The target was the DUF6898 domain-containing protein from a Rhodospirillales bacterium.

Target sequence: MEYKNVKLRKVYFEFHQVGRARKCVAIDPITGREITMVCAPGYSVSALKKMAARKLAYVIWKDREKRRQT

Starting nanobody (the binder), numbered sequentially: QVQLQESGGGLVQAGGSLRLSCAASGRLSSNALMAWFRQTPGKEREFVAAIRLSSGTTLYADSVKGRLTISRGNAKNTVSLQMNVLKPDDTAVYYCAAAPGGPSSERKYWGQGTQVTVSS

Co-folded model of the target and the binder:
Amino acid sequence: MEYKNVKLRKVYFEFHQVGRARKCVAIDPITGREITMVCAPGYSVSALKKMAARKLAYVIWKDREKRRQT
Amino acid sequence: QVQLQESGGGLVQAGGSLRLSCAASGRLSSNALMAWFRQTPGKEREFVAAIRLSSGTTLYADSVKGRLTISRGNAKNTVSLQMNVLKPDDTAVYYCAAAPGGPSSERKYWGQGTQVTVSS
């Protein structure tokens, strides 16, 4: 819920094949944070990007919470 | 731990070209993402371009696509930004940045910045 308040300006994506697995990397250039997600079969590129962007937002929120707690 | 040094800034006429360079010293992952940002006084830093050192994959802000080109330099952990058809709007301090790739929460490293001034 609280990570929904993380507003990412523009998220960039890389897609690449590692063996038989396809992976999506979501990158926030402002923070330099990124996450890698395994691409589940049956999802569109748009859906995969949305899923990866949500995971990235959570990770950035978690980083900010960690810094606030000192 | 990682130091970044920009070079190549200066004064150029509109329509002209400049090439910026940035070298990273210290330990930087081969999977690092190196980037250029720019900032005018009173505004937030604006993302310009980034490149994945391991793969050469590039990312560009929409505002610069087609005019500015990021590439890996000849030396290890060096990137350059070729700036063509420069406009007065491109006037800014340009900062080099480096982030570790992957799931790391380590903060980005920043250079000192280099001034680019585009005159009419």
């Amino acid at each position: 819920m609280e990570y929904k308040n993380v507003k990412l300006r523009k998220v960039y994506f890389e897609f690449h094949q590692v063996g038989r697995a396809r992976k999506c990397v979501a990158i926030d250039p402002i923070t330099g944070r990124e996450i890698t997600m395994v691409c589940a079969p049956g999802y569109s590129v748009s859906a995969l990007k949305k899923m990866a962007a949500r995971k990235l937002a959570y990770v950035i929120w978690k980083d900010r919470e960690k810094r606030r707690q000192t | 731990q990682v130091q970044l040094q920009e070079s190549g800034g200066g004064l150029v006429q509109a329509g002209g070209s400049l090439r910026l360079s940035c070298a990273a010293s210290g330990r930087l992952s081969s999977n690092a993402l190196m980037a250029w940002f720019r900032q005018t006084p009173g505004k937030e830093r604006e993302f310009v371009a980034a490149i994945r050192l391991s793969s050469g994959t590039t990312l560009y802000a929409d505002s610069v696509k087609g005019r500015l080109t990021i590439s890996r330099g000849n030396a290890k952990n060096t990137v350059s930004l070729q700036m063509n058809v420069l406009k007065p709007d491109d006037t800014a301090v340009y900062y080099c940045a480096a982030a570790p790739g992957g799931p790391s929460s380590e903060r980005k490293y920043w250079g000192q910045g280099t001034q680019v001034t585009v005159s009419s």

All structures and effects on binding described here came from computational prediction, not from experiment.

Step 1 made the binder replacements Ser104→Gly and Glu106→Ser in CDR3. Ser104 had a backbone hydrogen bond to target Arg33, while Glu106 had no stable contact. When the pair was introduced, predicted binding declined sharply. No reliable pose was obtained, and the earlier contacts did not explain so large a loss.

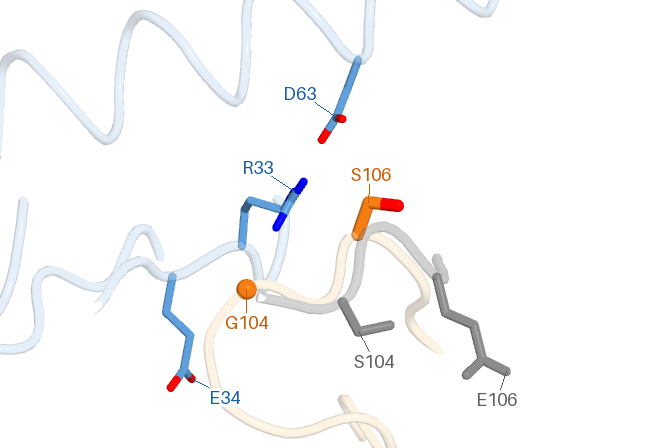
Ser104→Gly and Glu106→Ser overlaid on the earlier pose by target Arg33, Glu34 and Asp63, with old side chains gray, new ones orange and target residues blue. These views use one predicted model apiece and draw its polar contacts as dashes; some don't hold up in repeat predictions, and the text doesn't count them.

Step 2 made Leu59→Met in CDR2, where leucine lay against target Tyr12 and Ile27. Compared with the incumbent, still the starting design, the variant showed essentially no change in predicted affinity. Methionine touched the same residues, apparently an even hydrophobic exchange, and was not retained.

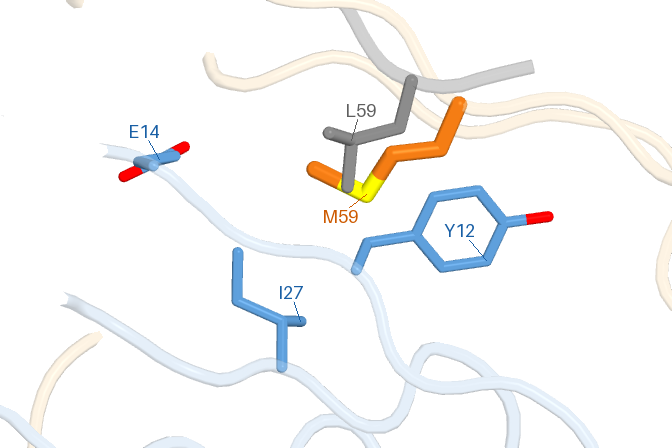
Leu59→Met with target Tyr12, Glu14 and Ile27.

Step 3 combined Thr57→His in CDR2 with Arg107→Tyr in CDR3. Thr57 rested on target Glu14, and Arg107 lay against the like-charged target Arg67. Binding rose, per the model, and this variant became the incumbent. His57 added a hydrogen bond to target Glu14. Tyr107 covered the target stretch from Pro29 to Gly32, hydrogen bonding to the backbone at Pro29 and Thr31, while binder Lys108 lost its bonds to that loop. Relieved repulsion, aromatic packing and the histidine bond could all have contributed.

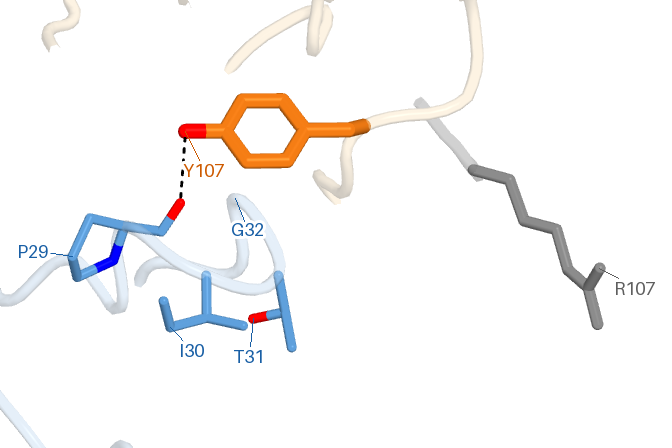
Arg107→Tyr with target Pro29, Ile30, Thr31 and Gly32, the old binder overlaid on the new pose.

Step 4 made Ser104→Gly alone, at a serine that now only grazed target Arg33. In this variant, predicted recognition of the target about equalled the incumbent's, and the incumbent stayed. Glycine formed a backbone hydrogen bond to target Arg33, suggesting that the serine side chain was dispensable here.

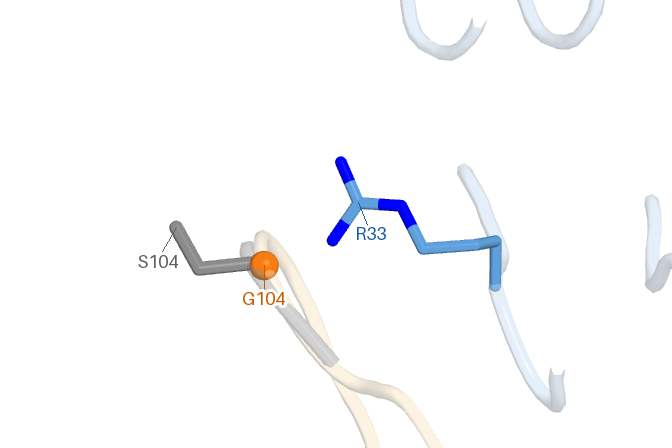
Ser104→Gly with target Arg33.

Step 5 combined Gly101→Asn, Ser104→Thr and Tyr107→Lys in CDR3. Gly101 and Ser104 lightly touched target Glu34 and Arg33, respectively, and Tyr107 covered the target's Pro29 loop. With these introduced, modelled binding declined steeply, and the set was discarded. No dependable pose emerged. Losing the aromatic ring was a plausible cause, though it was not isolated.

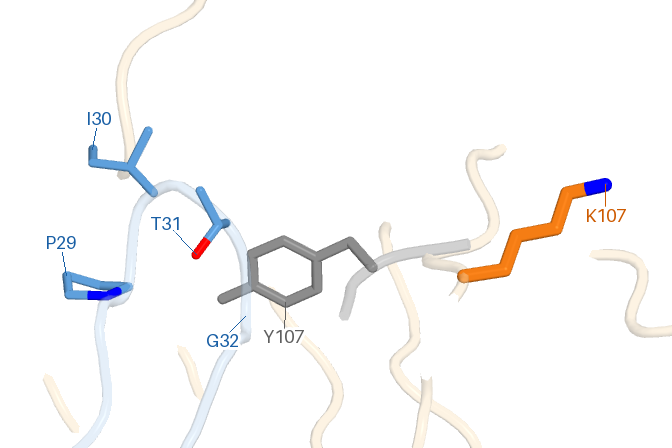
Tyr107→Lys overlaid on the earlier pose, with target Pro29, Ile30, Thr31 and Gly32.

Step 6 returned to Leu59→Met, with leucine now contacting only target Tyr12. Relative to the incumbent, the variant showed a gain in predicted affinity and took its place. Met59 reached target Tyr12, Ile27 and Pro29, and binder Ser105 gained a hydrogen bond to the backbone of target Gly32. The longer, flexible side chain probably filled this hydrophobic patch better in the pose adopted since step 3, which would explain why step 2 had shown no benefit.

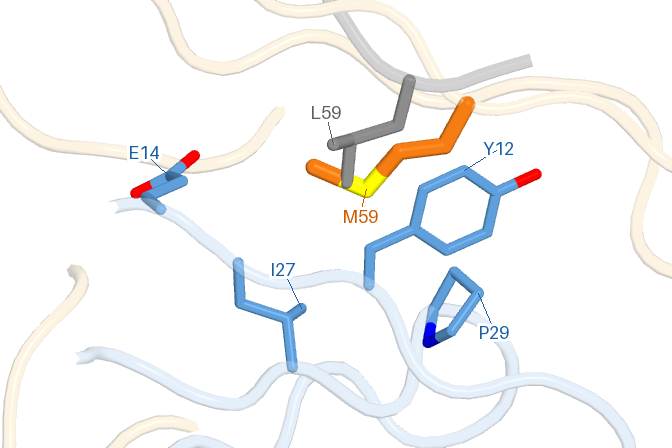
Leu59→Met with target Tyr12, Glu14, Ile27 and Pro29.

Step 7 made Leu53→Trp at a CDR2 position with no persistent target contact. Binding dropped, per the model, and leucine was kept. Tryptophan found no partner either, while binder Phe47, His57 and Met59 lost contact with target Ile30, Tyr12 and Pro29, respectively. The bulky ring may have disturbed the interface indirectly.

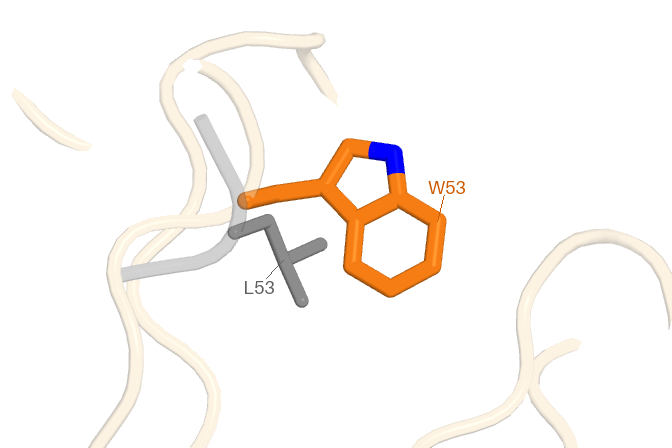
Leu53→Trp, with no target residue near enough to draw.

Step 8 made Gly101→Pro, where glycine brushed target Glu34. Predicted recognition was about the same as the incumbent's, and proline was not adopted. It touched target Glu34 just as lightly. Binder Ser105 gained a hydrogen bond and Ser104 lost one, changes that may have offset each other.

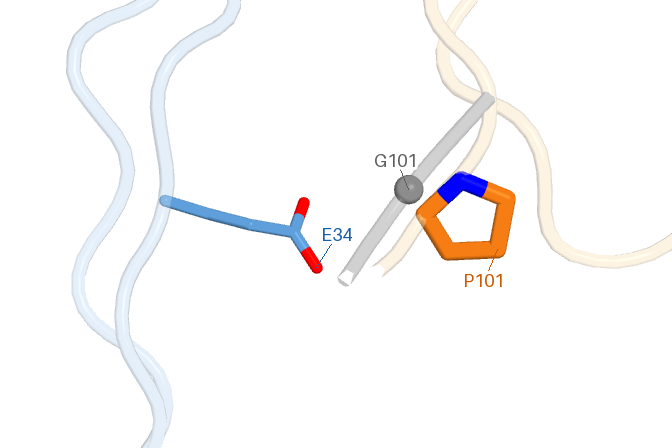
Gly101→Pro with target Glu34.

Step 9 paired Ser105→Ala with Tyr107→Glu. Ser105 had hydrogen bonds to target Gly32 and Arg33 and lay against target Glu34, while Tyr107 covered the target's Pro29 loop. When both were introduced, predicted binding declined, and the incumbent remained. Ala105 merely rested on target Arg33, and Glu107 left the loop for a salt bridge with target Arg67. That charge pair apparently could not repay the lost packing and hydrogen bonds.

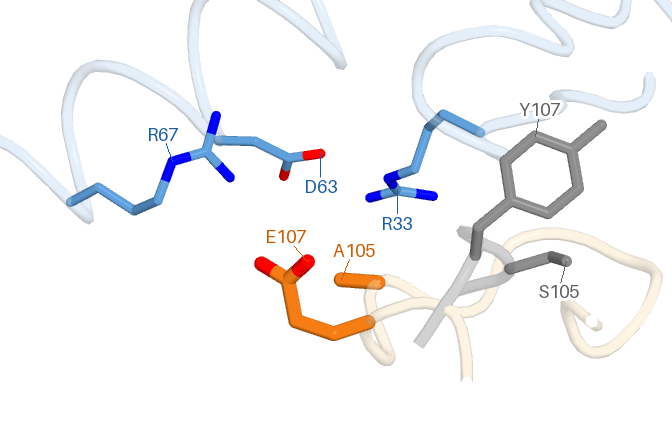
Tyr107→Glu and Ser105→Ala with target Arg33, Asp63 and Arg67, the old binder overlaid on the new pose.

Step 10 combined Ser55→Leu, His57→Thr and Met59→Leu in CDR2. Ser55 skimmed target Glu14, His57 lay on target Tyr12 and Glu14 and bonded to the latter, and Met59 spanned the hydrophobic patch. The variant showed a loss of predicted affinity and was set aside. Leu55 made only glancing contacts, Thr57 kept the hydrogen bond without the packing, and Leu59 missed target Pro29. Thinner coverage of the target's strands was the likely reason.

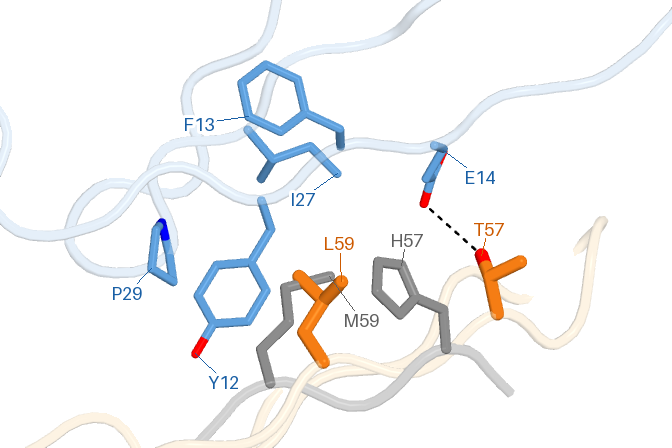
Met59→Leu and His57→Thr with target Tyr12, Phe13, Glu14, Ile27 and Pro29.

Step 11 made Gly101→Val, Gly102→Val and Tyr107→Val. Gly101 was marginally in contact with target Glu34, Gly102 bonded to it through the backbone, and Tyr107 held the target's Pro29 loop. Binding dropped greatly, per the model, and none was kept. The pose was unresolved. Branched valines may have restricted CDR3 while failing to replace the tyrosine's broad surface.

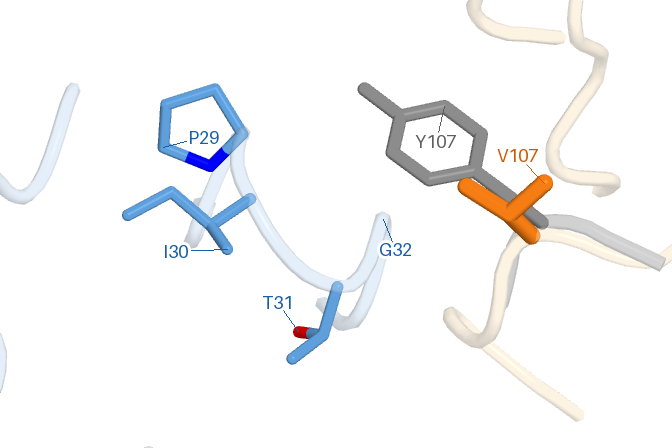
Tyr107→Val overlaid on the earlier pose, with target Pro29, Ile30, Thr31 and Gly32.

Step 12 paired Arg52→Tyr with Met59→Leu in CDR2. Arg52 formed salt bridges with target Glu14 and Glu34, and Met59 touched target Tyr12, Ile27 and Pro29. Predicted recognition was far poorer than in the incumbent, which stayed. No credible pose remained. Because the step 3 design had docked with Leu59, removing the positive charge between two target glutamates was probably the main cause.

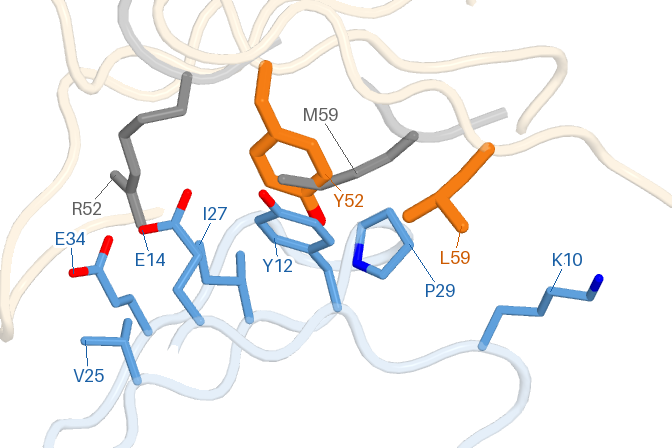
Met59→Leu and Arg52→Tyr with target Lys10, Tyr12, Glu14, Val25, Ile27, Pro29 and Glu34.

Step 13 combined Arg52→Gly, Gly101→Glu and Tyr107→Val. The original residues, respectively, bridged the two target glutamates, grazed target Glu34 and covered the target's Pro29 loop. With these introduced, modelled binding declined severely, and the set was rejected. The model could not place the binder reliably. Two likely anchors had gone, and the added carboxylate may have repelled target Glu34.

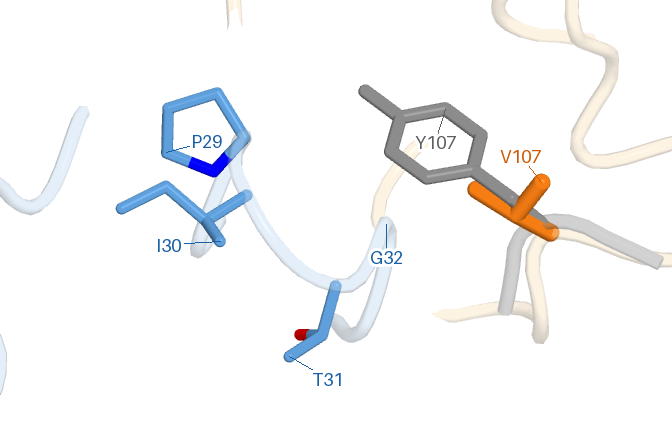
Tyr107→Val overlaid on the earlier pose, with target Pro29, Ile30, Thr31 and Gly32.

Step 14 made Arg52→Tyr, Pro103→Ala and Tyr107→Thr. Arg52 and Tyr107 held their usual glutamate and loop contacts, and Pro103 lay at the fringe of target Glu34. The variant showed a large loss of predicted affinity and was dropped. Its pose was uncertain, plausibly because both the salt bridges and the aromatic packing had been removed.

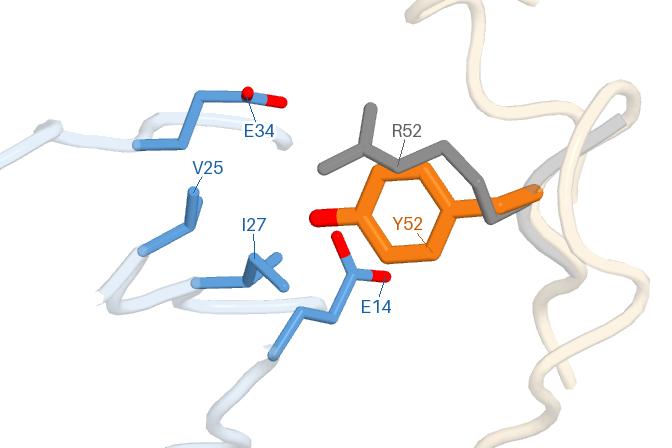
Arg52→Tyr overlaid on the earlier pose, with target Glu14, Val25, Ile27 and Glu34.

Step 15 combined Ser55→His, Met59→Leu and Glu106→Asp. Ser55 skimmed target Glu14, Met59 filled the hydrophobic patch, and Glu106 rested on target Arg33 near the like-charged target Asp63. Binding fell, per the model, leaving the incumbent in place. His55 and Asp106 made only faint contacts, Leu59 touched only target Tyr12, and binder Ser104 and Ser105 lost their hydrogen bonds. The shorter side chains at 59 and 106 may have loosened the fit.

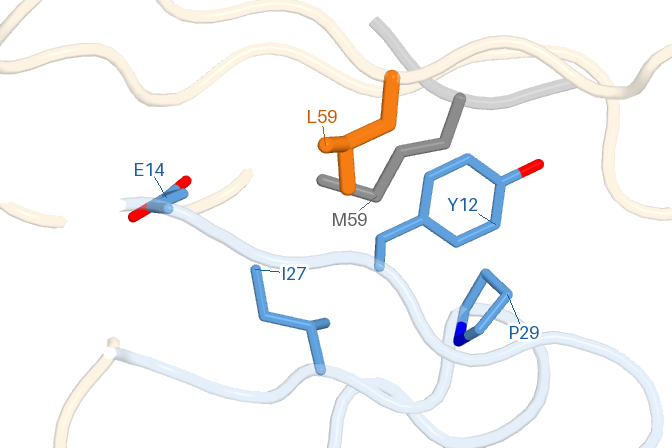
Met59→Leu with target Tyr12, Glu14, Ile27 and Pro29.

Step 16 paired His57→Ser with Met59→Leu. Together the old residues covered target Tyr12, Glu14, Ile27 and Pro29. Predicted recognition was poorer than in the incumbent, and neither was retained. Ser57 scarcely reached target Glu14, and Leu59 kept only target Tyr12. As in step 10, shorter side chains seemed to leave this surface underfilled.

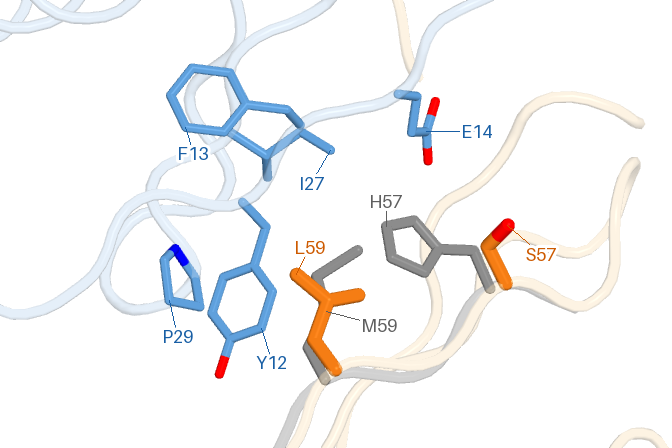
Met59→Leu and His57→Ser with target Tyr12, Phe13, Glu14, Ile27 and Pro29.

Step 17 combined Leu33→Gly in CDR1 with Arg52→Lys and Pro103→Tyr. Binder Leu33 lightly touched target Ile27 and Gly32, Arg52 bridged target Glu14 and Glu34, and Pro103 brushed target Glu34. When these were introduced, predicted binding declined sharply, and the incumbent stayed. No trustworthy pose was found. Lysine kept the charge but may have been unable to span both glutamates as a guanidinium group can, although the other replacements could also have been responsible.

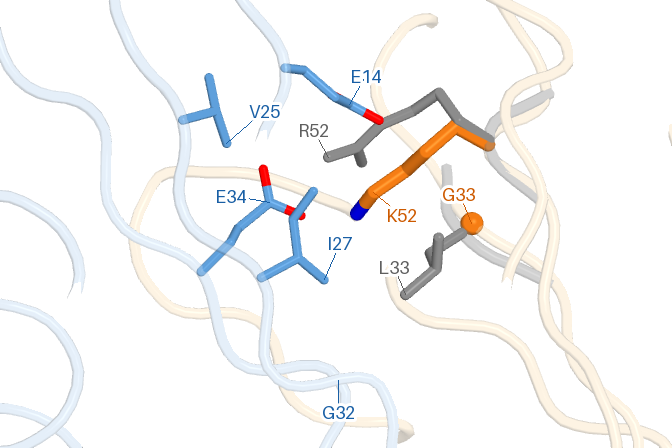
Arg52→Lys and Leu33→Gly overlaid on the earlier pose, with target Glu14, Val25, Ile27, Gly32 and Glu34.

Step 18 revisited Ser104→Gly, with serine again forming a backbone hydrogen bond to target Arg33. The variant showed no appreciable change in predicted affinity and was not adopted. Glycine only grazed target Arg33, and binder Ser105 lost contacts with target Gly32 and Glu34, suggesting that these interactions contributed little.

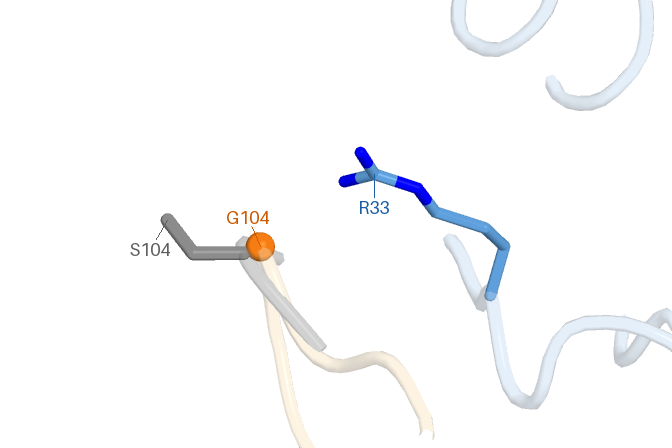
Ser104→Gly with target Arg33.

Step 19 combined Gly102→Gln, Glu106→Tyr and Lys108→Arg in CDR3. Gly102 had a backbone hydrogen bond to target Glu34, Glu106 lay on target Arg33 near target Asp63, and Lys108 had no lasting contact. Binding rose, per the model, and the variant became the incumbent. Gln102 hydrogen bonded to target Glu34 and Thr36. Tyr106 lay against target Thr31, Arg33 and Asp63 and hydrogen bonded to the aspartate, while Arg108 stayed unengaged. Exchanging charge repulsion for a hydrogen bond and extending the polar contacts probably outweighed the backbone bonds lost by binder Ser104 and Ser105, but no replacement was tested alone.

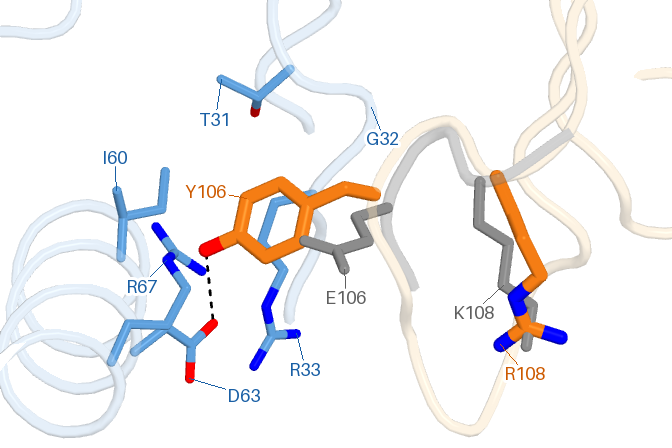
Glu106→Tyr and Lys108→Arg with target Thr31, Gly32, Arg33, Ile60, Asp63 and Arg67.

The step 19 variant was the best design overall, with a confidently modelled interface and predicted binding far better than at the start. It carried Thr57→His, Leu59→Met, Gly102→Gln, Glu106→Tyr, Arg107→Tyr and Lys108→Arg.

Final sequence: QVQLQESGGGLVQAGGSLRLSCAASGRLSSNALMAWFRQTPGKEREFVAAIRLSSGHTMYADSVKGRLTISRGNAKNTVSLQMNVLKPDDTAVYYCAAAPGQPSSYYRYWGQGTQVTVSS

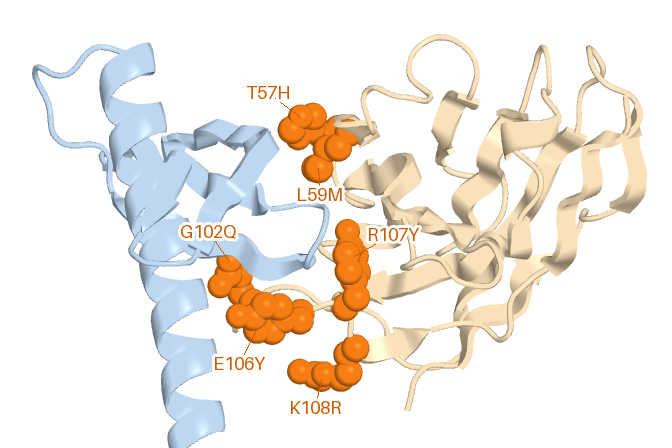
The final complex, with the target pale blue, the binder pale orange and side chains differing from the start as orange spheres.

The predictions favored a binder that covered the target's Pro29–Gly32 loop and engaged the neighboring strands. At the loop, they favored Tyr107, offering both an aromatic face and hydrogen bonds, alongside framework Phe37 and Phe47. On the strands, they favored Arg52 between target Glu14 and Glu34, His57 against target Tyr12 and Glu14, and flexible, hydrophobic Met59 across target Tyr12, Ile27 and Pro29. Framework Tyr60 and Asp62, never varied, added a backbone bond to target Tyr12 and a salt bridge to target Lys10. Neutral hydrogen-bonding side chains appeared to suit binder positions 102 and 106, facing target Glu34 and Asp63.

The predictions disfavored every variant that replaced Arg52 or Tyr107 or shortened His57 or Met59, although these all carried multiple replacements. They also argued against tryptophan at binder position 53 and, more tentatively, against like charges beside target Asp63 or Arg67.